# Substitutions in a nanobody against a gene transfer agent family protein

The target is a gene transfer agent family protein from Hyphomicrobiales.

Target sequence: MANRYRGEASLETPDGALTLRLSLDALARLETAFNVETLGALTETLVGGDLTAHQLQTVLLEALVAGGDVDRPKAEARLRQIGTPLTLRQAYVDLMRATFAP

Starting nanobody, numbered sequentially along the chain: QVQLQESGGGLVQAGGSLRLSCAASGSIDGIGIRGWYRQAPGKLRELVAAIEASGATSYADSVKGRFTISRDNAKNTVYLQMNSLKAEDTAVYYCNAIAIGPTRIERYWGQGTQVTVSS

Here is the predicted structure of the unmutated complex.
Amino acid sequence: MANRYRGEASLETPDGALTLRLSLDALARLETAFNVETLGALTETLVGGDLTAHQLQTVLLEALVAGGDVDRPKAEARLRQIGTPLTLRQAYVDLMRATFAP
Amino acid sequence: QVQLQESGGGLVQAGGSLRLSCAASGSIDGIGIRGWYRQAPGKLRELVAAIEASGATSYADSVKGRFTISRDNAKNTVYLQMNSLKAEDTAVYYCNAIAIGPTRIERYWGQGTQVTVSS
Repeated sequence: MANRYRGEASLETPDGALTLRLSLDALARLETAFNVETLGALTETLVGGDLTAHQLQTVLLEALVAGGDVDRPKAEARLRQIGTPLTLRQAYVDLMRATFAP
Repeated sequence: QVQLQESGGGLVQAGGSLRLSCAASGSIDGIGIRGWYRQAPGKLRELVAAIEASGATSYADSVKGRFTISRDNAKNTVYLQMNSLKAEDTAVYYCNAIAIGPTRIERYWGQGTQVTVSS
């Protein structure tokens, strides 16, 4: 299981659990992807309102890559395999809790 | 479950000061009280000031240098010190909190406190 004390969450896949983490690099990439200039504005986007499906997928992709178990092409493939909105949304909540409420 | 109580609003002359307080009635799992928003008649609600868990603060351009957000963790309270008030600061001010529970993220709003700045 991912270590919450290191800001990690887990994404369950048929092939096992993968680590999710919003490193400083991942946060910087998300600032660029969401066209925001501050961590405060990014935080508002991440937890202050509803994300589109595309935004949710973008956050999980960057978090998977930062988690270190898979490279970007494999992270993209894993997200396509998972398929269920409930699993992705639960992973997102877990990631937000690990990031903002360790 | 959690209620937010704003206080400190009122009528004040331009150039004056007010201090708003937002207290939570219980524990907020997650970020907690995040900041202050305001809504003037006929306008959309806008973020005025935010304070992050780290203590980092951010402000709308229209209030920078005049408003200061702060937190007292012992009292579970967030403050907005408003100085050099202008007529355009007239609005209902709301505090906001975010809970990140085991299965969902929830936003909480207070009922608001009116700030009226007379010229």

Nothing here is assayed; all structures and effects on binding are a model's predictions.

## S58→T

Is the S58→T variant worse at binding than its parent, the starting design?

Prediction: No, they are comparable. In the binder's CDR2, S58 has no consistent contact with the target, while threonine, one methyl group larger, rests against target G40. The added contact brings no clear advantage, so the parent stays.

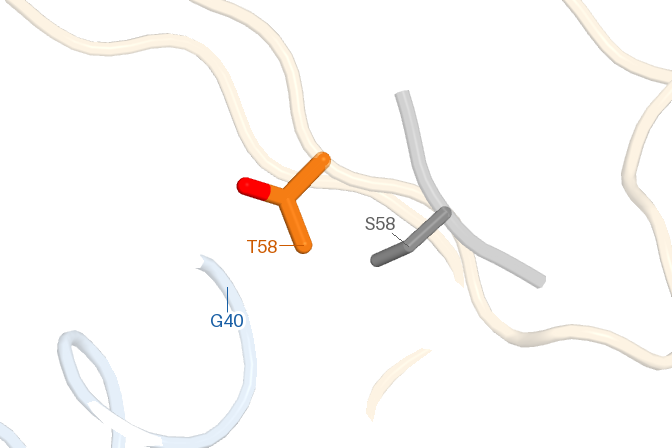
Binder S58→T beside target G40, with the old side chain in gray, the new one in orange and the target in blue. The close-ups each come from a single predicted structure, whose polar contacts are dashed; only those that persist from model to model count as bonds in the text.

## T103→G + I105→T

Could T103→G + I105→T give the binder a tighter hold on the target?

Prediction: No, a much looser hold. In the parent's CDR3, T103 only grazes target Q90 and V93, but I105 sits against the nonpolar target residues V47 and M96. The variant cannot be placed reliably on the target and is dropped. A smaller, polar threonine may suit that patch poorly, and glycine may loosen the loop, but the two effects cannot be separated.

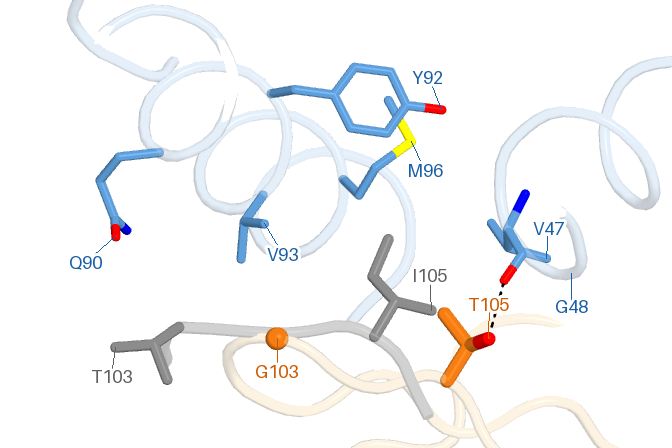
Binder T103→G + I105→T, with target V47, Q90, V93 and M96.

## R34→S + I100→V

What is the effect of R34→S + I100→V on binding?

Prediction: Negative, and strongly so. Binder R34, in CDR1, forms a salt bridge with target E44 and a hydrogen bond to the backbone of target G40. Binder I100, in CDR3, lies against target M96, R97 and F100. Both replacements are shorter, and serine is uncharged, so either could weaken these contacts, though there is no dependable structure to check. The parent is kept.

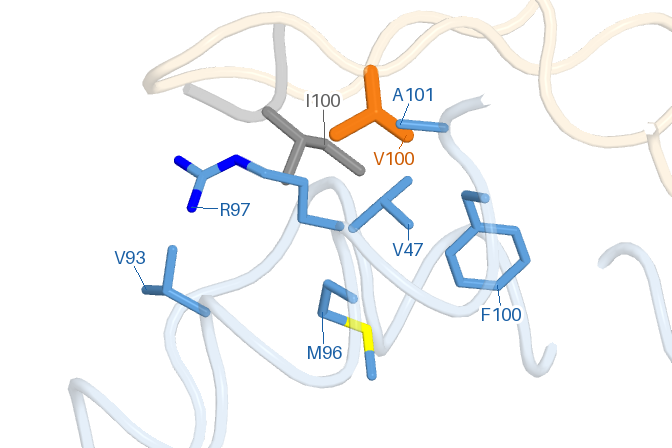
Binder I100→V among target M96, R97 and F100.

## I98→L + T103→D

After I98→L + T103→D, how well does this nanobody bind?

Prediction: Probably far less well than before. In the parent's CDR3, I98 presses on target V47, and T103 skims target Q90 and V93. Leucine moves the side chain's branch point, which may spoil the fit, while aspartate would put a charge near a nonpolar valine. The variant's own contacts are uncertain, and neither substitution is retained.

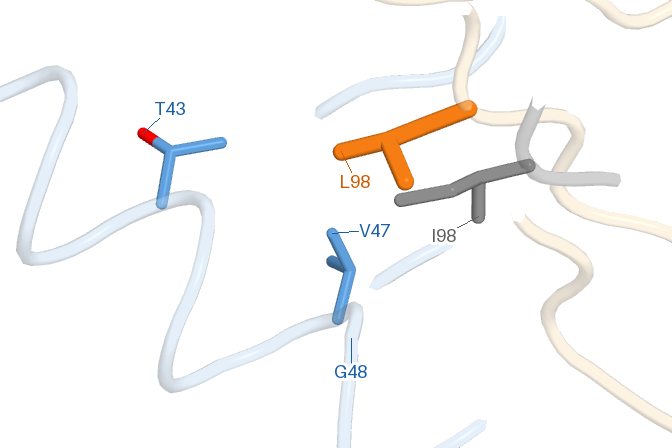
Binder I98→L near target T43, V47 and G48.

## I105→Y

Is the I105→Y variant worse at binding than the parent?

Prediction: Yes, far worse. The binder's CDR3 isoleucine fits against target V47 and M96, and with tyrosine no convincing binding arrangement emerges. As this is the only substitution, the loss traces to position 105. The patch probably suits a compact aliphatic group better than a long ring with a polar tip. I105 stays.

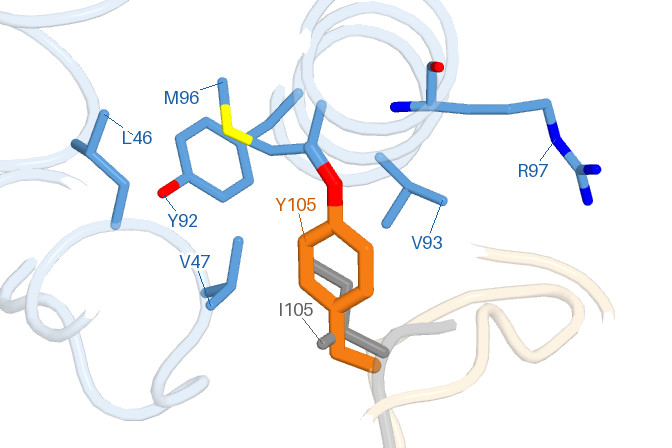
Binder I105→Y, with target V47, Y92, V93 and M96.

## P102→I + I105→T

Could P102→I + I105→T tighten the binder's hold?

Prediction: No, it loosens greatly. The backbone of binder P102, in CDR3, hydrogen-bonds to target Q90 and R97, and proline's ring may keep it in position. Isoleucine would relax that restraint, while threonine at binder position 105 would offer less nonpolar surface to target V47 and M96. With no trustworthy structure of the variant, both explanations remain open. The parent is unchanged.

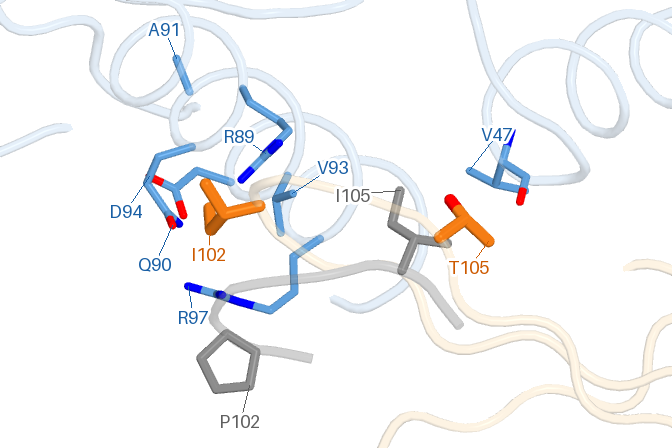
Binder P102→I + I105→T, overlaid on the parent's pose, with target V47, Q90, V93 and R97.

## I98→L + T103→Y

What does I98→L + T103→Y do to binding?

Prediction: Negative, by a wide margin. The parent's CDR3 meets target V47 through I98 and brushes target Q90 and V93 through T103, but the variant has no clear placement and is set aside. Leucine fares badly alongside both aspartate and tyrosine, which casts suspicion on I98→L. Still, binder position 103 may simply need its threonine.

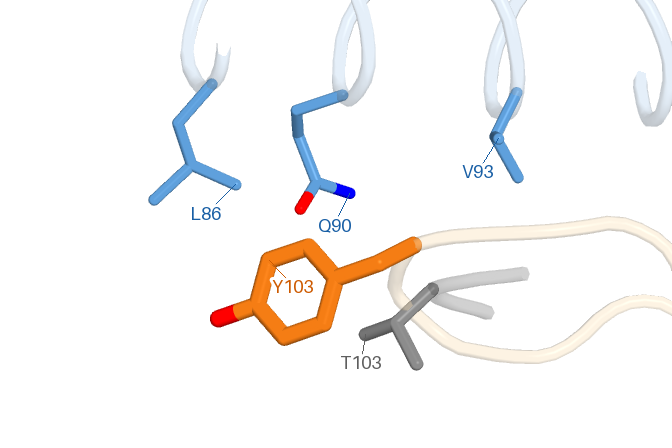
Binder T103→Y near target L86, Q90 and V93.

## S58→T + R104→G

After S58→T + R104→G, how well does the nanobody bind?

Prediction: Probably much less well than before. Binder S58 has no stable partner and R104, in CDR3, only glances off target V93, so the parent's contacts do not explain the loss, and the variant's are unresolved. Since S58→T alone is neutral, R104→G is the likelier cause, perhaps because glycine makes the loop too flexible. The pair is dropped.

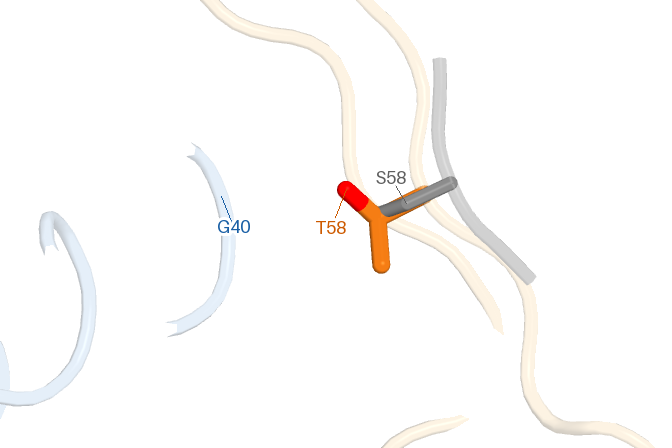
Binder S58→T beside target G40, with the variant overlaid on the parent's pose.

## A56→G + R104→G

Is the A56→G + R104→G variant worse at binding than the parent?

Prediction: Yes, much worse. Binder A56, in CDR2, makes no lasting contact, and binder R104 hardly reaches target V93, yet the variant yields no reliable complex. A second large loss involving R104→G supports the idea that this residue helps shape CDR3, although A56→G may contribute. The parent stands.

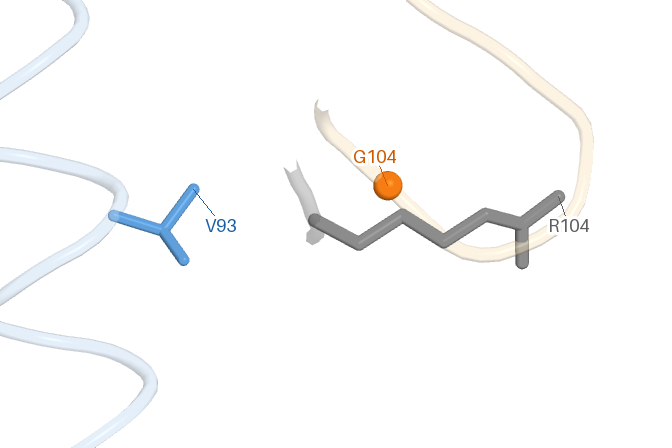
Binder R104→G, overlaid on the parent's pose, near target V93.

## R34→N + G101→W

Could R34→N + G101→W give the binder a firmer grip?

Prediction: No, a looser one. Neutral asparagine cannot reproduce the salt bridge from binder R34 to target E44, and may be too short to reach the backbone of target G40. In CDR3, binder G101 hydrogen-bonds through its backbone to target R97, in a geometry that bulky tryptophan might disturb. The modelled complex is too uncertain to tell these apart, and neither substitution is kept.

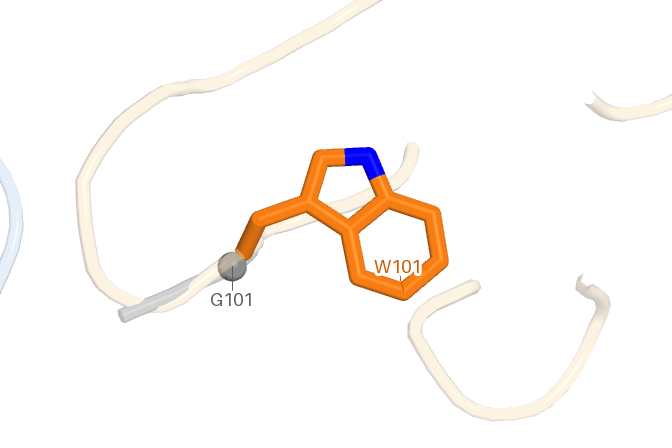
Binder G101→W, with no target residue close enough to be drawn.

## G30→D + E52→Y

What is the effect of G30→D + E52→Y on binding?

Prediction: Positive. In the binder's CDR1, G30 only skims target F100 and A101, whereas D30 forms a salt bridge with target R97. In CDR2, E52 scarcely meets target G40 and T43, whereas Y52 lies against target L39, T43 and F100 and hydrogen-bonds to T43. Binder P102 also gains packing against target R97.

Tyrosine plausibly suits this mostly nonpolar patch by offering a broad ring as well as a hydroxyl, but this variant cannot divide the credit. Both substitutions enter the new parent.

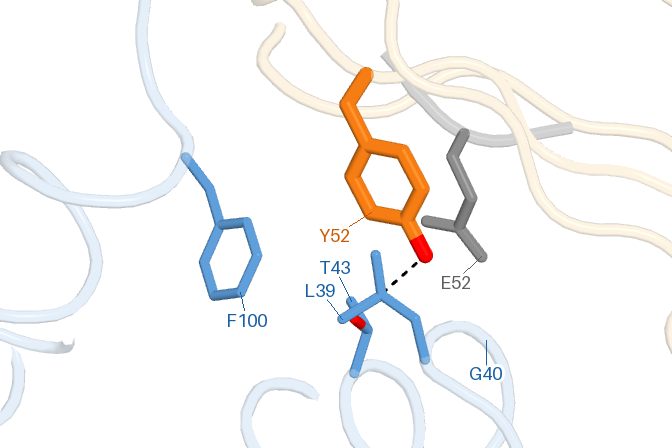
Binder E52→Y, with target L39, G40, T43 and F100.

## D30→Y

After D30→Y, how well does the nanobody bind?

Prediction: Probably about as well as before. The salt bridge to target R97 disappears, binder Y30 finds no steady partner, and binder P102 loses its packing against R97. That this costs so little suggests the bridge is dispensable and that the preceding gain comes mostly from binder Y52. The parent keeps D30.

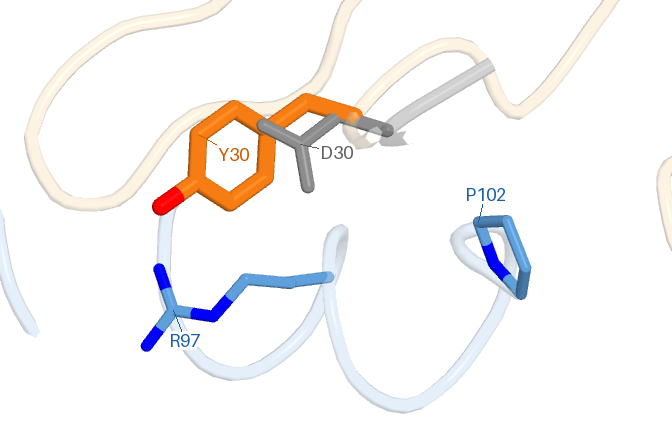
Binder D30→Y near target R97 and target P102.

## Y52→E + S58→T

Is the Y52→E + S58→T variant worse at binding than the parent?

Prediction: Yes, worse. Glutamate at binder position 52 still touches target F100 but gives up the tyrosine's contacts with target L39 and T43, including the hydrogen bond. Binder S58, which in this parent hydrogen-bonds to the backbone of target G40, becomes a threonine that packs there instead. Given the earlier neutral result for S58→T, losing the ring is the likelier cause. The parent is retained.

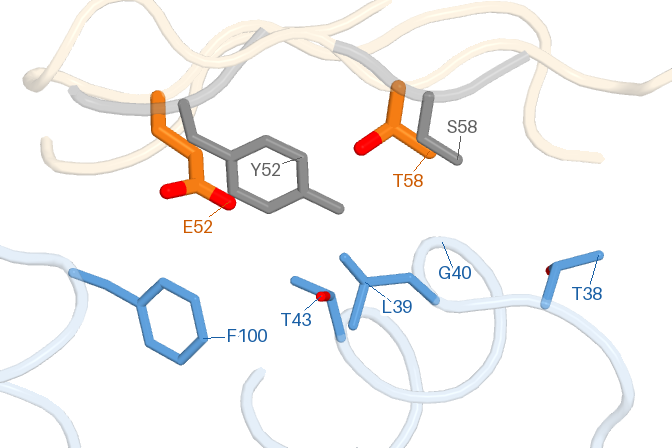
Binder Y52→E + S58→T, with target L39, G40, T43 and F100.

## Y52→E + I100→T

Could Y52→E + I100→T give the binder a tighter hold?

Prediction: No, a far looser hold. In the parent, Y52 covers target L39, T43 and F100, while I100 meets target M96, R97 and F100 and hydrogen-bonds through its backbone to R97. The variant has no credible placement and is discarded. Making both binder residues smaller and more polar probably strips too much nonpolar contact from around target F100.

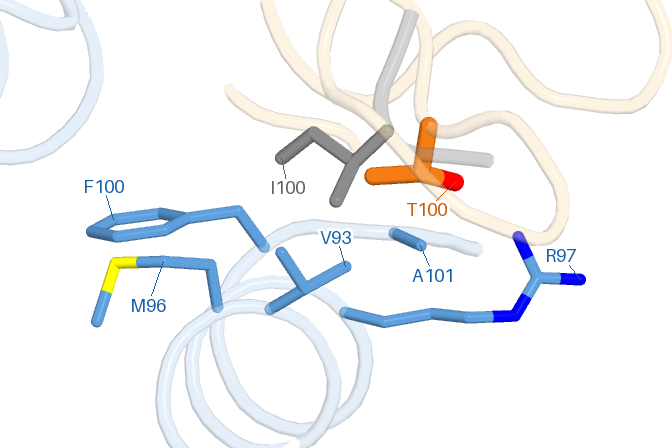
Binder I100→T, overlaid on the parent's pose, with target M96, R97 and F100.

## S58→T + R107→N

How does S58→T + R107→N affect binding?

Prediction: Positive. In the binder's CDR3, the salt bridge from R107 to target E44 gives way to a hydrogen bond from N107 to the backbone of target V47. Binder T58 rests against target G40, where serine makes a hydrogen bond, and binder A53 loses touch with target P102.

An exposed salt bridge can be worth little, and a short amide may be easier to hold in place than a long arginine. However, R107→N is not tested alone, so the gain belongs to the pair. Both are carried into the new parent.

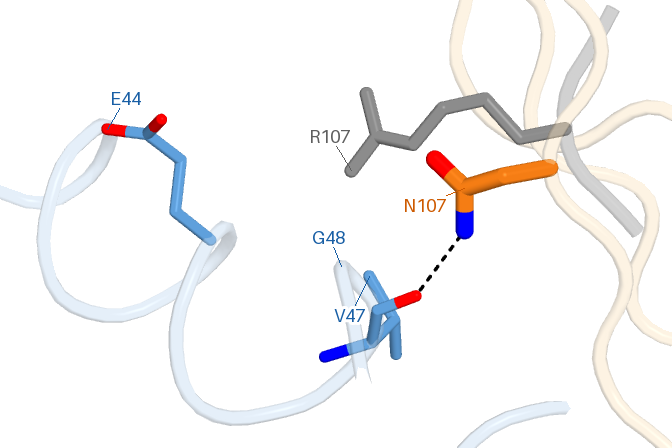
Binder R107→N beside target E44, V47 and G48.

## G32→F

After G32→F, how well does the nanobody bind?

Prediction: Probably far better than before. Binder G32, in CDR1, has only marginal contact with target F100 and A101. Phenylalanine spreads across target R97, F100, A101 and P102, where a helix runs into a loop, and probably fills space that glycine leaves empty. Binder A53 regains contact with target P102, while binder P102 stops packing against target R97. The substitution is kept.

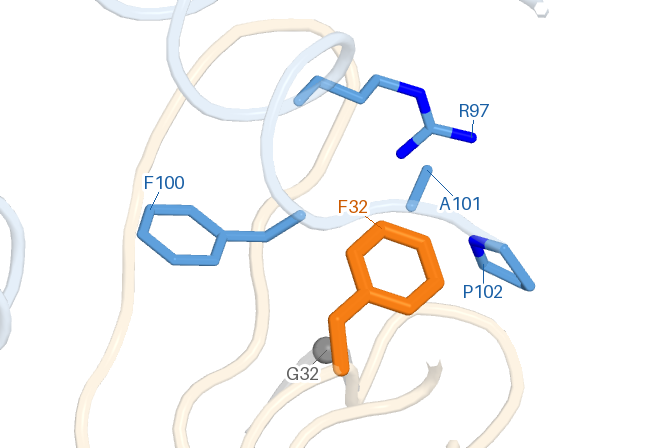
Binder G32→F, with target R97, F100, A101 and P102.

## G30→D + G32→F + E52→Y + S58→T + R107→N

The best design overall carries these substitutions. Its interface is modelled with confidence, and it is predicted to bind far better than the starting nanobody.

Final sequence: QVQLQESGGGLVQAGGSLRLSCAASGSIDDIFIRGWYRQAPGKLRELVAAIYASGATTYADSVKGRFTISRDNAKNTVYLQMNSLKAEDTAVYYCNAIAIGPTRIENYWGQGTQVTVSS

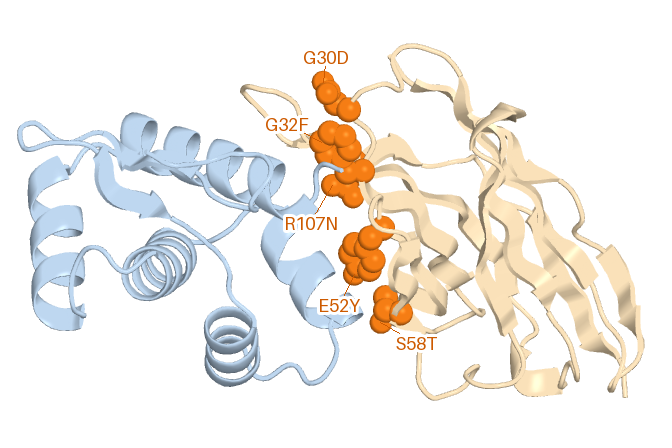
The whole final complex, with the target in pale blue, the binder in pale orange and the side chains that differ from the start as orange spheres.

## What this target wants from a binder

The predictions favor aromatic side chains around target F100. Binder F32 covers the stretch from target R97 to P102, while binder Y52 reaches target L39 and hydrogen-bonds to target T43. They also favor keeping the binder's CDR3 isoleucines, I98, I100 and I105, over target V47, M96 and F100, along with binder P102, whose backbone bonds to target Q90. Of these CDR3 positions, only 105 is tested alone.

Salt bridges appear to matter less. Binder position 30 accepts aspartate or tyrosine, and the small polar pair T58 and N107, which in the final model hydrogen-bond to the target backbone at G40 and V47, is preferred over serine and arginine.

The predictions argue against tyrosine at binder position 105. With less certainty, because the substitutions come in pairs, they also argue against glutamate at binder position 52, shortening R34, putting glycine at 103 or 104, and making the CDR3 isoleucines smaller, more polar or differently branched.